# Mutating a minibinder against beta-hydroxyacyl-ACP dehydratase

The target is beta-hydroxyacyl-ACP dehydratase from a Halobacteriovoraceae bacterium.

Target sequence: MNIKELIPQREPFLFIDHILEVDAQTIKSEMTFTPELDFFQGHFPSNPIVPGVILNEHCFQTAAAFIAKNEGGINNQLAVVSRVQSAKFKNLVKPEDKIISTTTLVERIANAAFFKSVVLNQDKQKVLIIEFSVALVGDGHA

Starting binder sequence: DDDDDDDYDIYYSPELLKKLIKKQREVHEKFYKNNDETEDGFKELVEEIKEQKKDMAKGASPKEKEFIKFEFETELESLKMVFGFDDDVDIDLD

Co-folded model of the target and the binder:
Amino acid sequence: MNIKELIPQREPFLFIDHILEVDAQTIKSEMTFTPELDFFQGHFPSNPIVPGVILNEHCFQTAAAFIAKNEGGINNQLAVVSRVQSAKFKNLVKPEDKIISTTTLVERIANAAFFKSVVLNQDKQKVLIIEFSVALVGDGHA
Amino acid sequence: DDDDDDDYDIYYSPELLKKLIKKQREVHEKFYKNNDETEDGFKELVEEIKEQKKDMAKGASPKEKEFIKFEFETELESLKMVFGFDDDVDIDLD
């Protein structure tokens, strides 16, 4: 399944390599962080680590892909994160690491969809657990 | 700790996120030009990040300030995990 058909983000701001599975309630995605990614140059020169903001964005893009697949289309009006209820970082992600994320639709109320993402590394250790909501209709502005 | 530790009422903006990432990179590049990766150096980096976030918050809406605060806390968690930085650092964007 081609992620570029589901969401509008492109390199260098696209943080999903593949969508592995999608069903009515759950989407699985993966990304491998190669050493050439430019954010490693500054974060941190002697100890390269994927910034937490990039891991958050990976989860948000995964939820947007879920919506595109299950809600009948992609557009920037449908992919607006409206609230983050919780974000817990458990382990670092380093160059050459791979993450596999399971993002679950927890609840749909009116024009909001509530998600929980669990991000694991290649050793099945938890990296990030994040709960957030997304606005489902035509509000691409803050 | 009040009623919603990790609960942020934000309006995510891809444009604001791109701006935050660009500004964060500028702070890191300036820091490594002048400092070493010591505990004192990283405490100084945290203070530089705080000042950057305060500047970004000038004129920002309440929801944008919440997003900026969320991103600050996300970055602080990375510093705590990587370098053993154990101070609780708050930021006041009001």
């Amino acid at each position: 399944m081609n992620i570029k058909e589901l969401i509008p983000q492109r390199e260098p701001f696209l943080f999903i390599d593949h969508i592995l599975e999608v069903d009515a309630q759950t989407i699985k995605s993966e990304m491998t962080f190669t050493p050439e990614l430019d954010f490693f140059q500054g974060h941190f020169p002697s100890n390269p680590i994927v910034p937490g903001v990039i891991l958050n964005e990976h989860c948000f893009q995964t939820a947007a892909a879920f919506i595109a697949k299950n809600e009948g289309g992609i557009n920037n009006q449908l992919a607006v994160v409206s609230r983050v209820q919780s974000a817990k970082f458990k382990n670092l992600v380093k160059p050459e690491d791979k993450i596999i994320s399971t993002t679950t639709l927890v609840e749909r109320i009116a024009n909001a969809a509530f998600f929980k993402s669990v991000v694991l590394n290649q050793d099945k250790q938890k990296v990030l657990i994040i709960e957030f909501s997304v606005a489902l209709v035509g509000d691409g502005h803050a | 700790d009040d009623d919603d530790d990790d609960d942020y009422d934000i309006y995510y903006s891809p444009e604001l996120l791109k701006k935050l990432i660009k500004k964060q990179r500028e702070v890191h590049e300036k820091f490594y030009k002048n400092n070493d990766e010591t505990e004192d150096g990283f405490k100084e980096l945290v203070e530089e990040i705080k000042e950057q976030k305060k500047d970004m918050a000038k004129g920002a809406s309440p929801k944008e300030k919440e997003f900026i605060k969320f991103e600050f806390e996300t970055e602080l968690e990375s510093l705590k995990m990587v370098f053993g930085f154990d101070d609780d650092v708050d930021i006041d964007l009001d």

Every structure and binding effect described here is a computed prediction, not a measurement.

## E37N+E71A

The binder's Glu37, in a loop, hydrogen-bonds to target Ser46, while Glu71, in its third helix, rests against target Val53. Introduce E37N+E71A and what you get is a predicted decline in binding. The mutant cannot be placed reliably on the target. Shortening either side chain could remove a useful contact, but their effects cannot be separated.

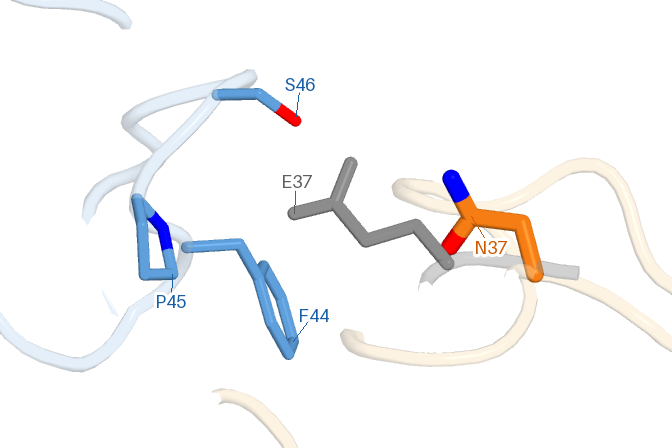
E37N overlaid on the earlier pose near target Phe44, Pro45 and Ser46, with the old side chain gray, the new one orange and target residues blue. Throughout, dashed lines are the polar contacts of just the one model drawn; the text goes by what most predictions agree on, which may be fewer bonds.

## M81L

Binder Met81, in the third helix, lies against target Phe89, Asn91 and Leu92. When M81L is examined for binding, the result is a predicted loss relative to the running best, still the starting design. Its pose is uncertain. Flexible, unbranched methionine may follow this surface better than branched leucine.

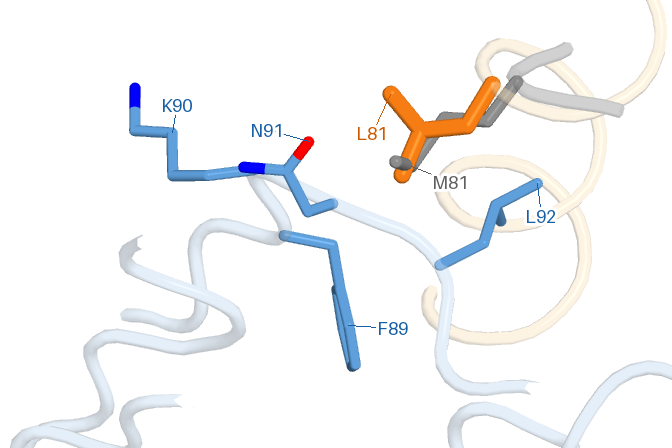
M81L beside target Phe89, Lys90, Asn91 and Leu92.

## L17Y+M81L

This mutant pairs the same Met81 mutation with one at Leu17, a first-helix residue touching target Phe13 and Glu57. L17Y+M81L yields a binder that, compared to the running best, is predicted to grip the target far less firmly. Again no dependable pose emerges. The drop exceeds that of M81L alone, suggesting that tyrosine's bulky ring adds a penalty.

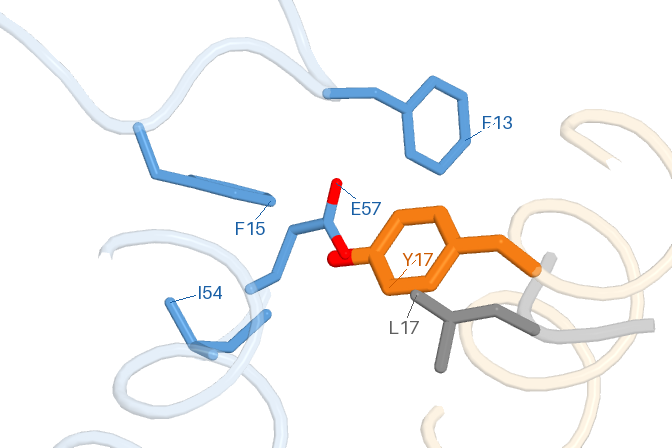
L17Y near target Phe13, Phe15, Ile54 and Glu57.

## S78Q

Ser78, in the binder's third helix, only grazes target Gly52. S78Q is expected to strengthen the complex greatly, and it becomes the running best.

Gln78 hydrogen-bonds to target His43 and to the backbone of Val50 and Gly52, and it packs against Pro51 and Leu92. Glutamine's length probably fills space that serine leaves empty, bringing an amide that can both donate and accept hydrogen bonds within reach of polar partners. This apparently outweighs losses elsewhere, including the backbone bond from binder Tyr12 to target Val81.

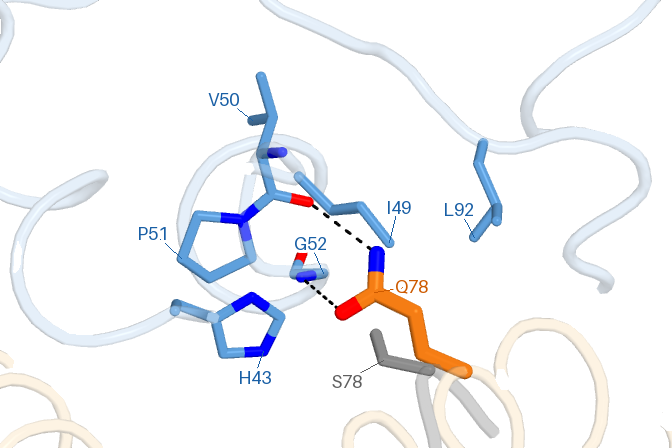
S78Q among target His43, Ile49, Val50, Pro51, Gly52 and Leu92.

## Y8I+V82W

Binder Tyr8, in a strand, packs against target Val84 and shares a backbone hydrogen bond with it. Binder Val82, in the third helix, touches target Phe44 and Leu92. For this binder, Y8I+V82W is predicted to hinder binding.

Ile8 moves to target Val137, and Trp82 trades Leu92 for Asn47. The binder's backbone bonds to target Val84 and Ser82 both disappear. Disrupted strand pairing may explain the loss, though either mutation could be responsible.

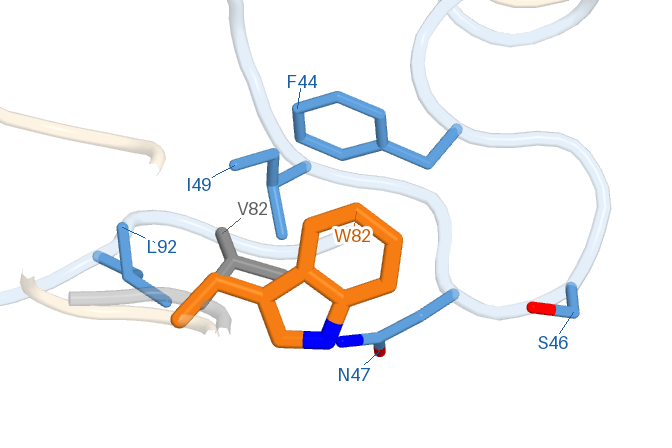
V82W near target Phe44, Ser46, Asn47, Ile49 and Leu92.

## D6E+L79F

The binder's loop residue Asp6 brushes target Val84 and Gln85, and its third-helix Leu79 leans on target Phe44. Here D6E+L79F keeps predicted binding about steady, and S78Q remains the running best. Glu6 stays peripheral and Phe79 still meets Phe44, so this contact seems to accept either hydrophobic side chain.

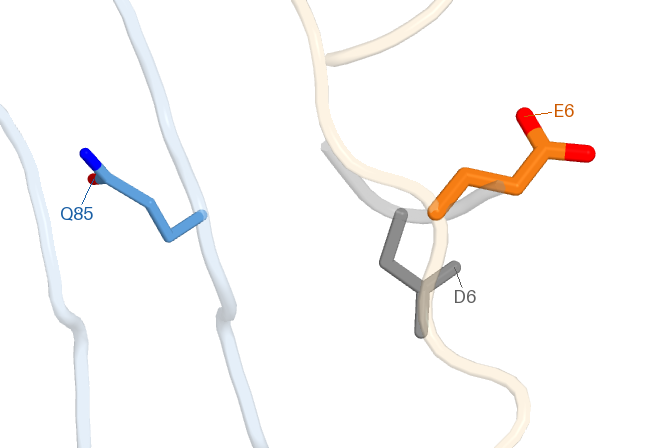
D6E beside target Gln85.

## R25M+E37D

Arg25, in the binder's first helix, forms a salt bridge with target Asp38, hydrogen-bonds to Gln41 and touches Gly42. Binder Glu37 bonds to target Ser46. Introduce R25M+E37D and you get essentially no shift in predicted binding, so neither mutation is kept.

Met25 settles against target Phe39, while Asp37 has no lasting contact. The original polar bonds may be worth little because water competes for them, or the new packing may compensate.

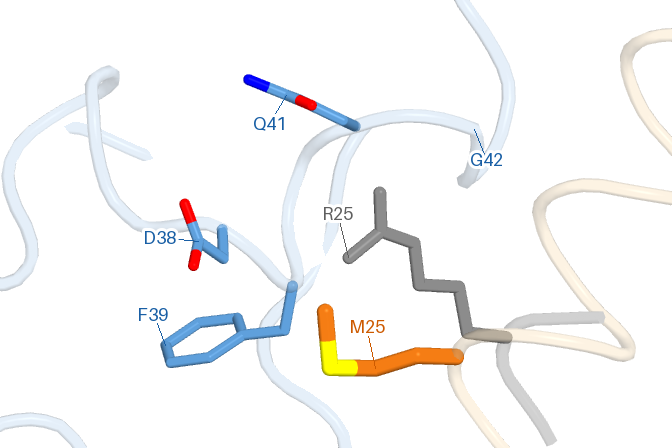
R25M near target Asp38, Phe39, Gln41 and Gly42.

## I21T

Ile21, in the binder's first helix, packs against target Phe13 and Ile54. Examining I21T gives a large predicted loss of binding relative to the running best. The mutant has no trustworthy pose. Threonine is smaller and carries a hydroxyl, so it probably covers this hydrophobic patch poorly.

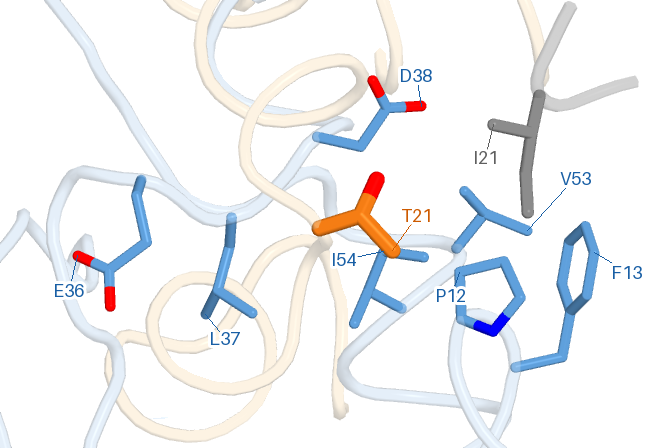
I21T overlaid on the earlier pose near target Phe13, Val53 and Ile54.

## D6E

The mutation of binder Asp6, which skims target Val84 and Gln85, now comes alone. D6E yields a binder predicted to grip the target about as firmly as the running best, and it is not kept. Glu6 makes the same glancing contact, so an extra methylene seems to matter little here.

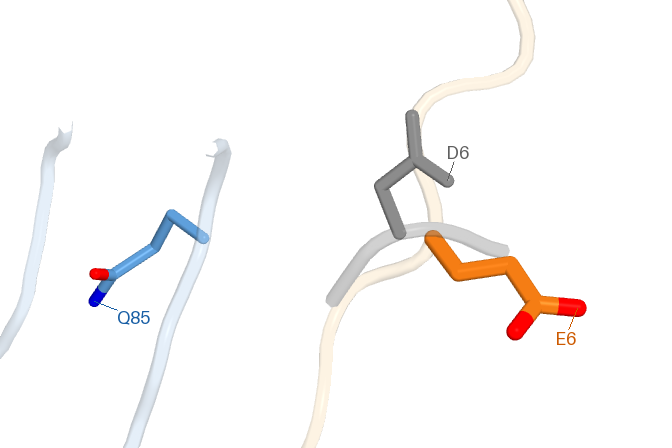
D6E on its own, next to target Gln85.

## D9Y

Asp9, in the binder's strand, makes only marginal contact with target Ser82. D9Y is expected to weaken the complex. Tyr9 packs against Ser82, but the flanking binder residues Tyr8 and Ile10 lose their backbone bonds to target Val84 and Ser82. The ring probably gains its contact at the expense of strand pairing.

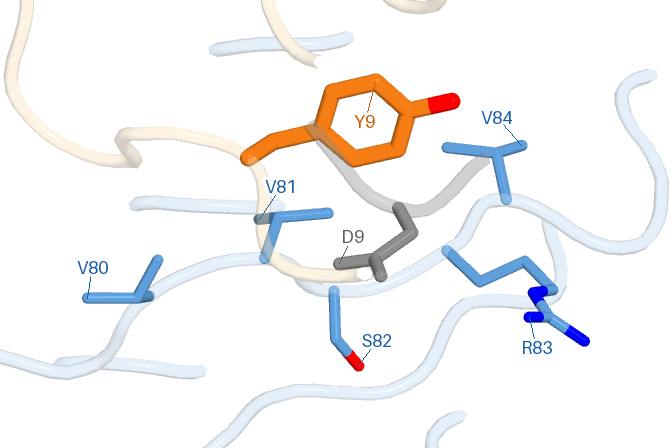
D9Y, with the old binder overlaid on the new pose, along target Val80 to Val84.

## D1G+Y32F

The binder's terminal Asp1 has no stable target contact, while Tyr32, in the first helix, lies on target Phe44 and Pro45. For this binder, D1G+Y32F is predicted to help binding, and both mutations join S78Q in the running best.

Gly1 remains free and Phe32 keeps the same partners, so the contacts do not explain the gain. Removing a hydroxyl may suit this nonpolar patch, but neither mutation is tested alone.

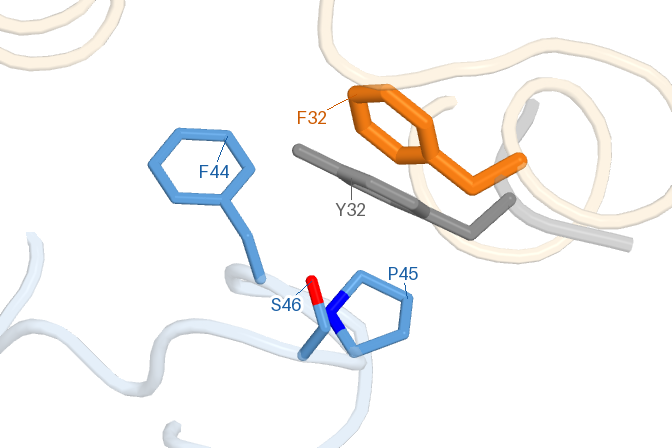
Y32F near target Phe44, Pro45 and Ser46.

## H28N+E37Y

His28, in the binder's first helix, touches target Gly42, His43 and Phe44, and binder Glu37 bonds to target Ser46. Here H28N+E37Y raises predicted binding, and both mutations are carried forward.

Asn28 retains only Phe44, and Tyr37 grazes Phe44, Pro45 and Asn47. New hydrogen bonds link binder Glu75 to target His43 and binder Arg25 to the backbone of target Gln41. The smaller Asn28 may let these neighbors settle in, although the credit belongs to the pair.

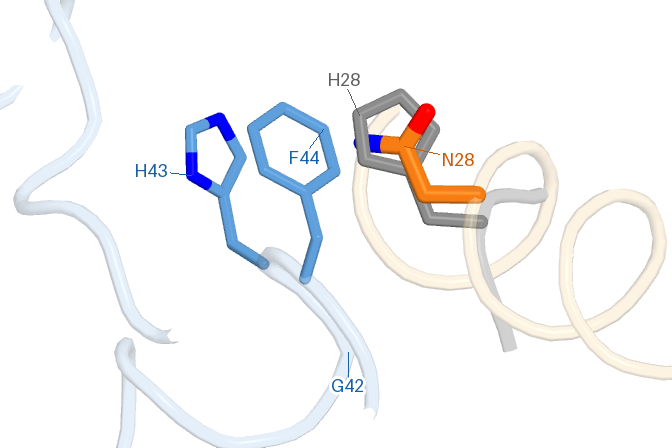
H28N beside target Gly42, His43 and Phe44.

## E77Q

Glu77, in the binder's third helix, has no persistent target contact in the running best. Introduce E77Q and predicted binding hardly shifts, so it is set aside.

Gln77 hydrogen-bonds to the backbone of target Ala87 and Phe89 and packs against Phe89. Losses elsewhere may cancel this, including binder Asp7's salt bridge to target Arg83 and binder Tyr8's backbone bond to target Val84.

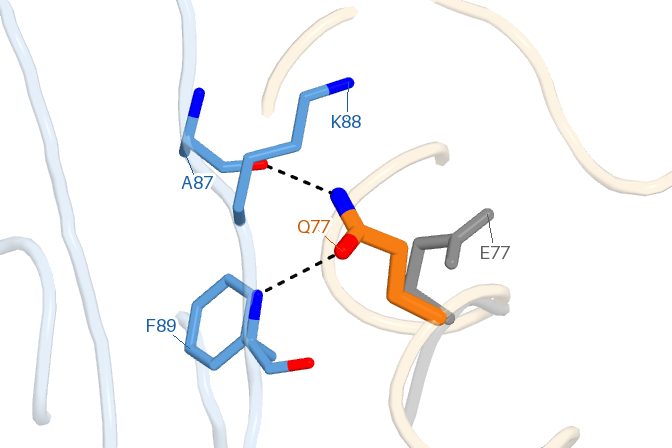
E77Q near target Ala87, Lys88 and Phe89.

## I10F+L79P

Ile10, in the binder's strand, packs against target Val81 and Ser82 and pairs with the latter's backbone. Binder Leu79 touches target Phe44. The result for I10F+L79P is a large loss in predicted binding relative to the running best.

Both new side chains keep their packing partners, but the backbone bond to Ser82 vanishes, and binder Gln78 loses target His43 and Ile49. Proline lacks a backbone NH and may distort the helix beside Gln78, though Phe10 could also contribute.

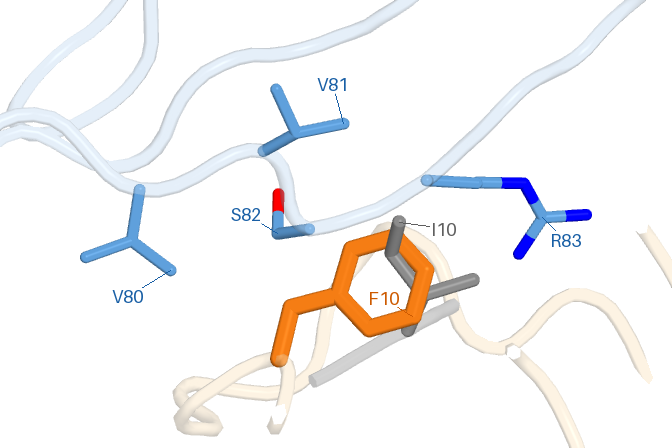
I10F, with the old binder overlaid on the new pose, along target Val80 to Arg83.

## L17W+R25Q

Binder Leu17 touches target Phe13 and Glu57, while binder Arg25 bonds to target Asp38 and Gln41. L17W+R25Q yields a binder predicted to grip the target less firmly than the running best.

Trp17 adds contacts with target Phe15 and Ile54, Gln25 merely touches Gly42, and binder Gln78 loses target Ile49. As with tyrosine, a large ring at position 17 may fit poorly, but the loss of arginine's bonds could also matter.

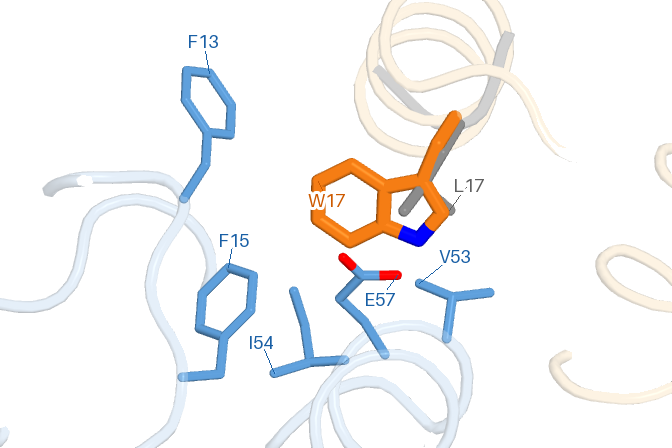
L17W among target Phe13, Phe15, Val53, Ile54 and Glu57.

## P14R

Pro14, in the binder's first helix, makes no regular contact with the target. P14R is expected to leave the strength of the complex about unchanged, and it is not kept. Arg14 reaches target Gln9 and binder Tyr11 gains packing, perhaps offset by lost bonds from the binder's Asp7 and Tyr8 to target Arg83 and Val84.

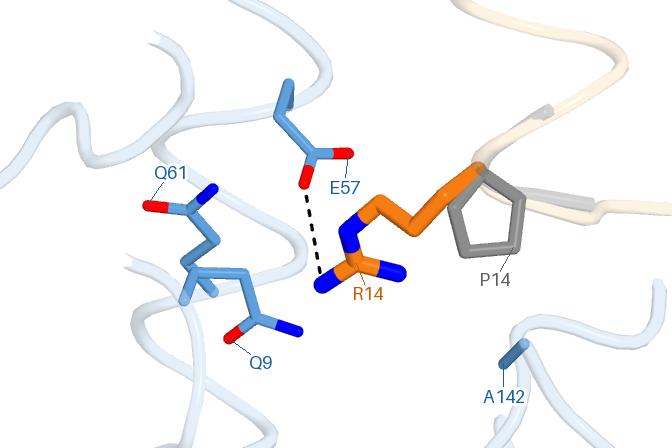
P14R near target Gln9, Glu57, Gln61 and Ala142.

## The final design and what the target wants

The best design overall carries D1G+H28N+Y32F+E37Y+S78Q. It has a confidently modelled interface and is predicted to bind far better than the start.

Final binder sequence: GDDDDDDYDIYYSPELLKKLIKKQREVNEKFFKNNDYTEDGFKELVEEIKEQKKDMAKGASPKEKEFIKFEFETELEQLKMVFGFDDDVDIDLD

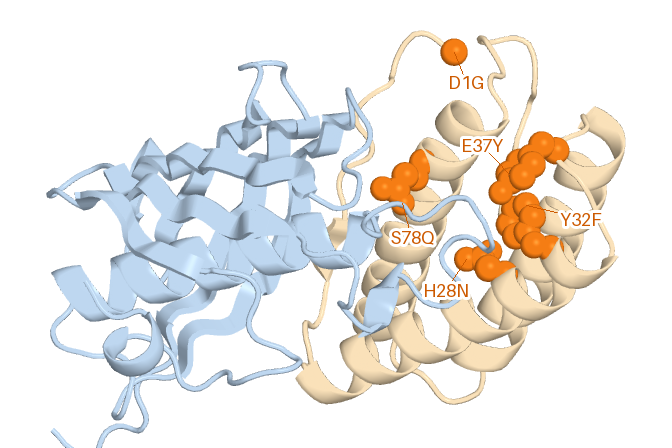
The final complex, with the target pale blue, the binder pale orange and the side chains that differ from the start as orange spheres.

The predictions most clearly favor glutamine at binder position 78, where its amide reaches target His43 and the backbone of Val50 and Gly52. They also favor hydrophobic cover: Ile21 by target Val53 and Ile54, flexible Met81 on target Phe89 and Leu92, and leucine or phenylalanine at position 79 on target Phe44. Phe32 and Asn28 also sit against Phe44, though each is supported only as half of a pair.

Strand pairing appears worth preserving, since every mutant seen to lose the backbone bond from binder position 10 to target Ser82 is predicted to bind less well. The charged contacts with target Asp38 and Arg83 seem more negotiable.

The predictions disfavor a small polar residue at binder position 21, leucine at 81 and tyrosine at 9. On the weaker evidence of paired mutations, they also argue against large rings at 17 and proline at 79. Added contacts tend not to pay when they displace ones the binder already makes.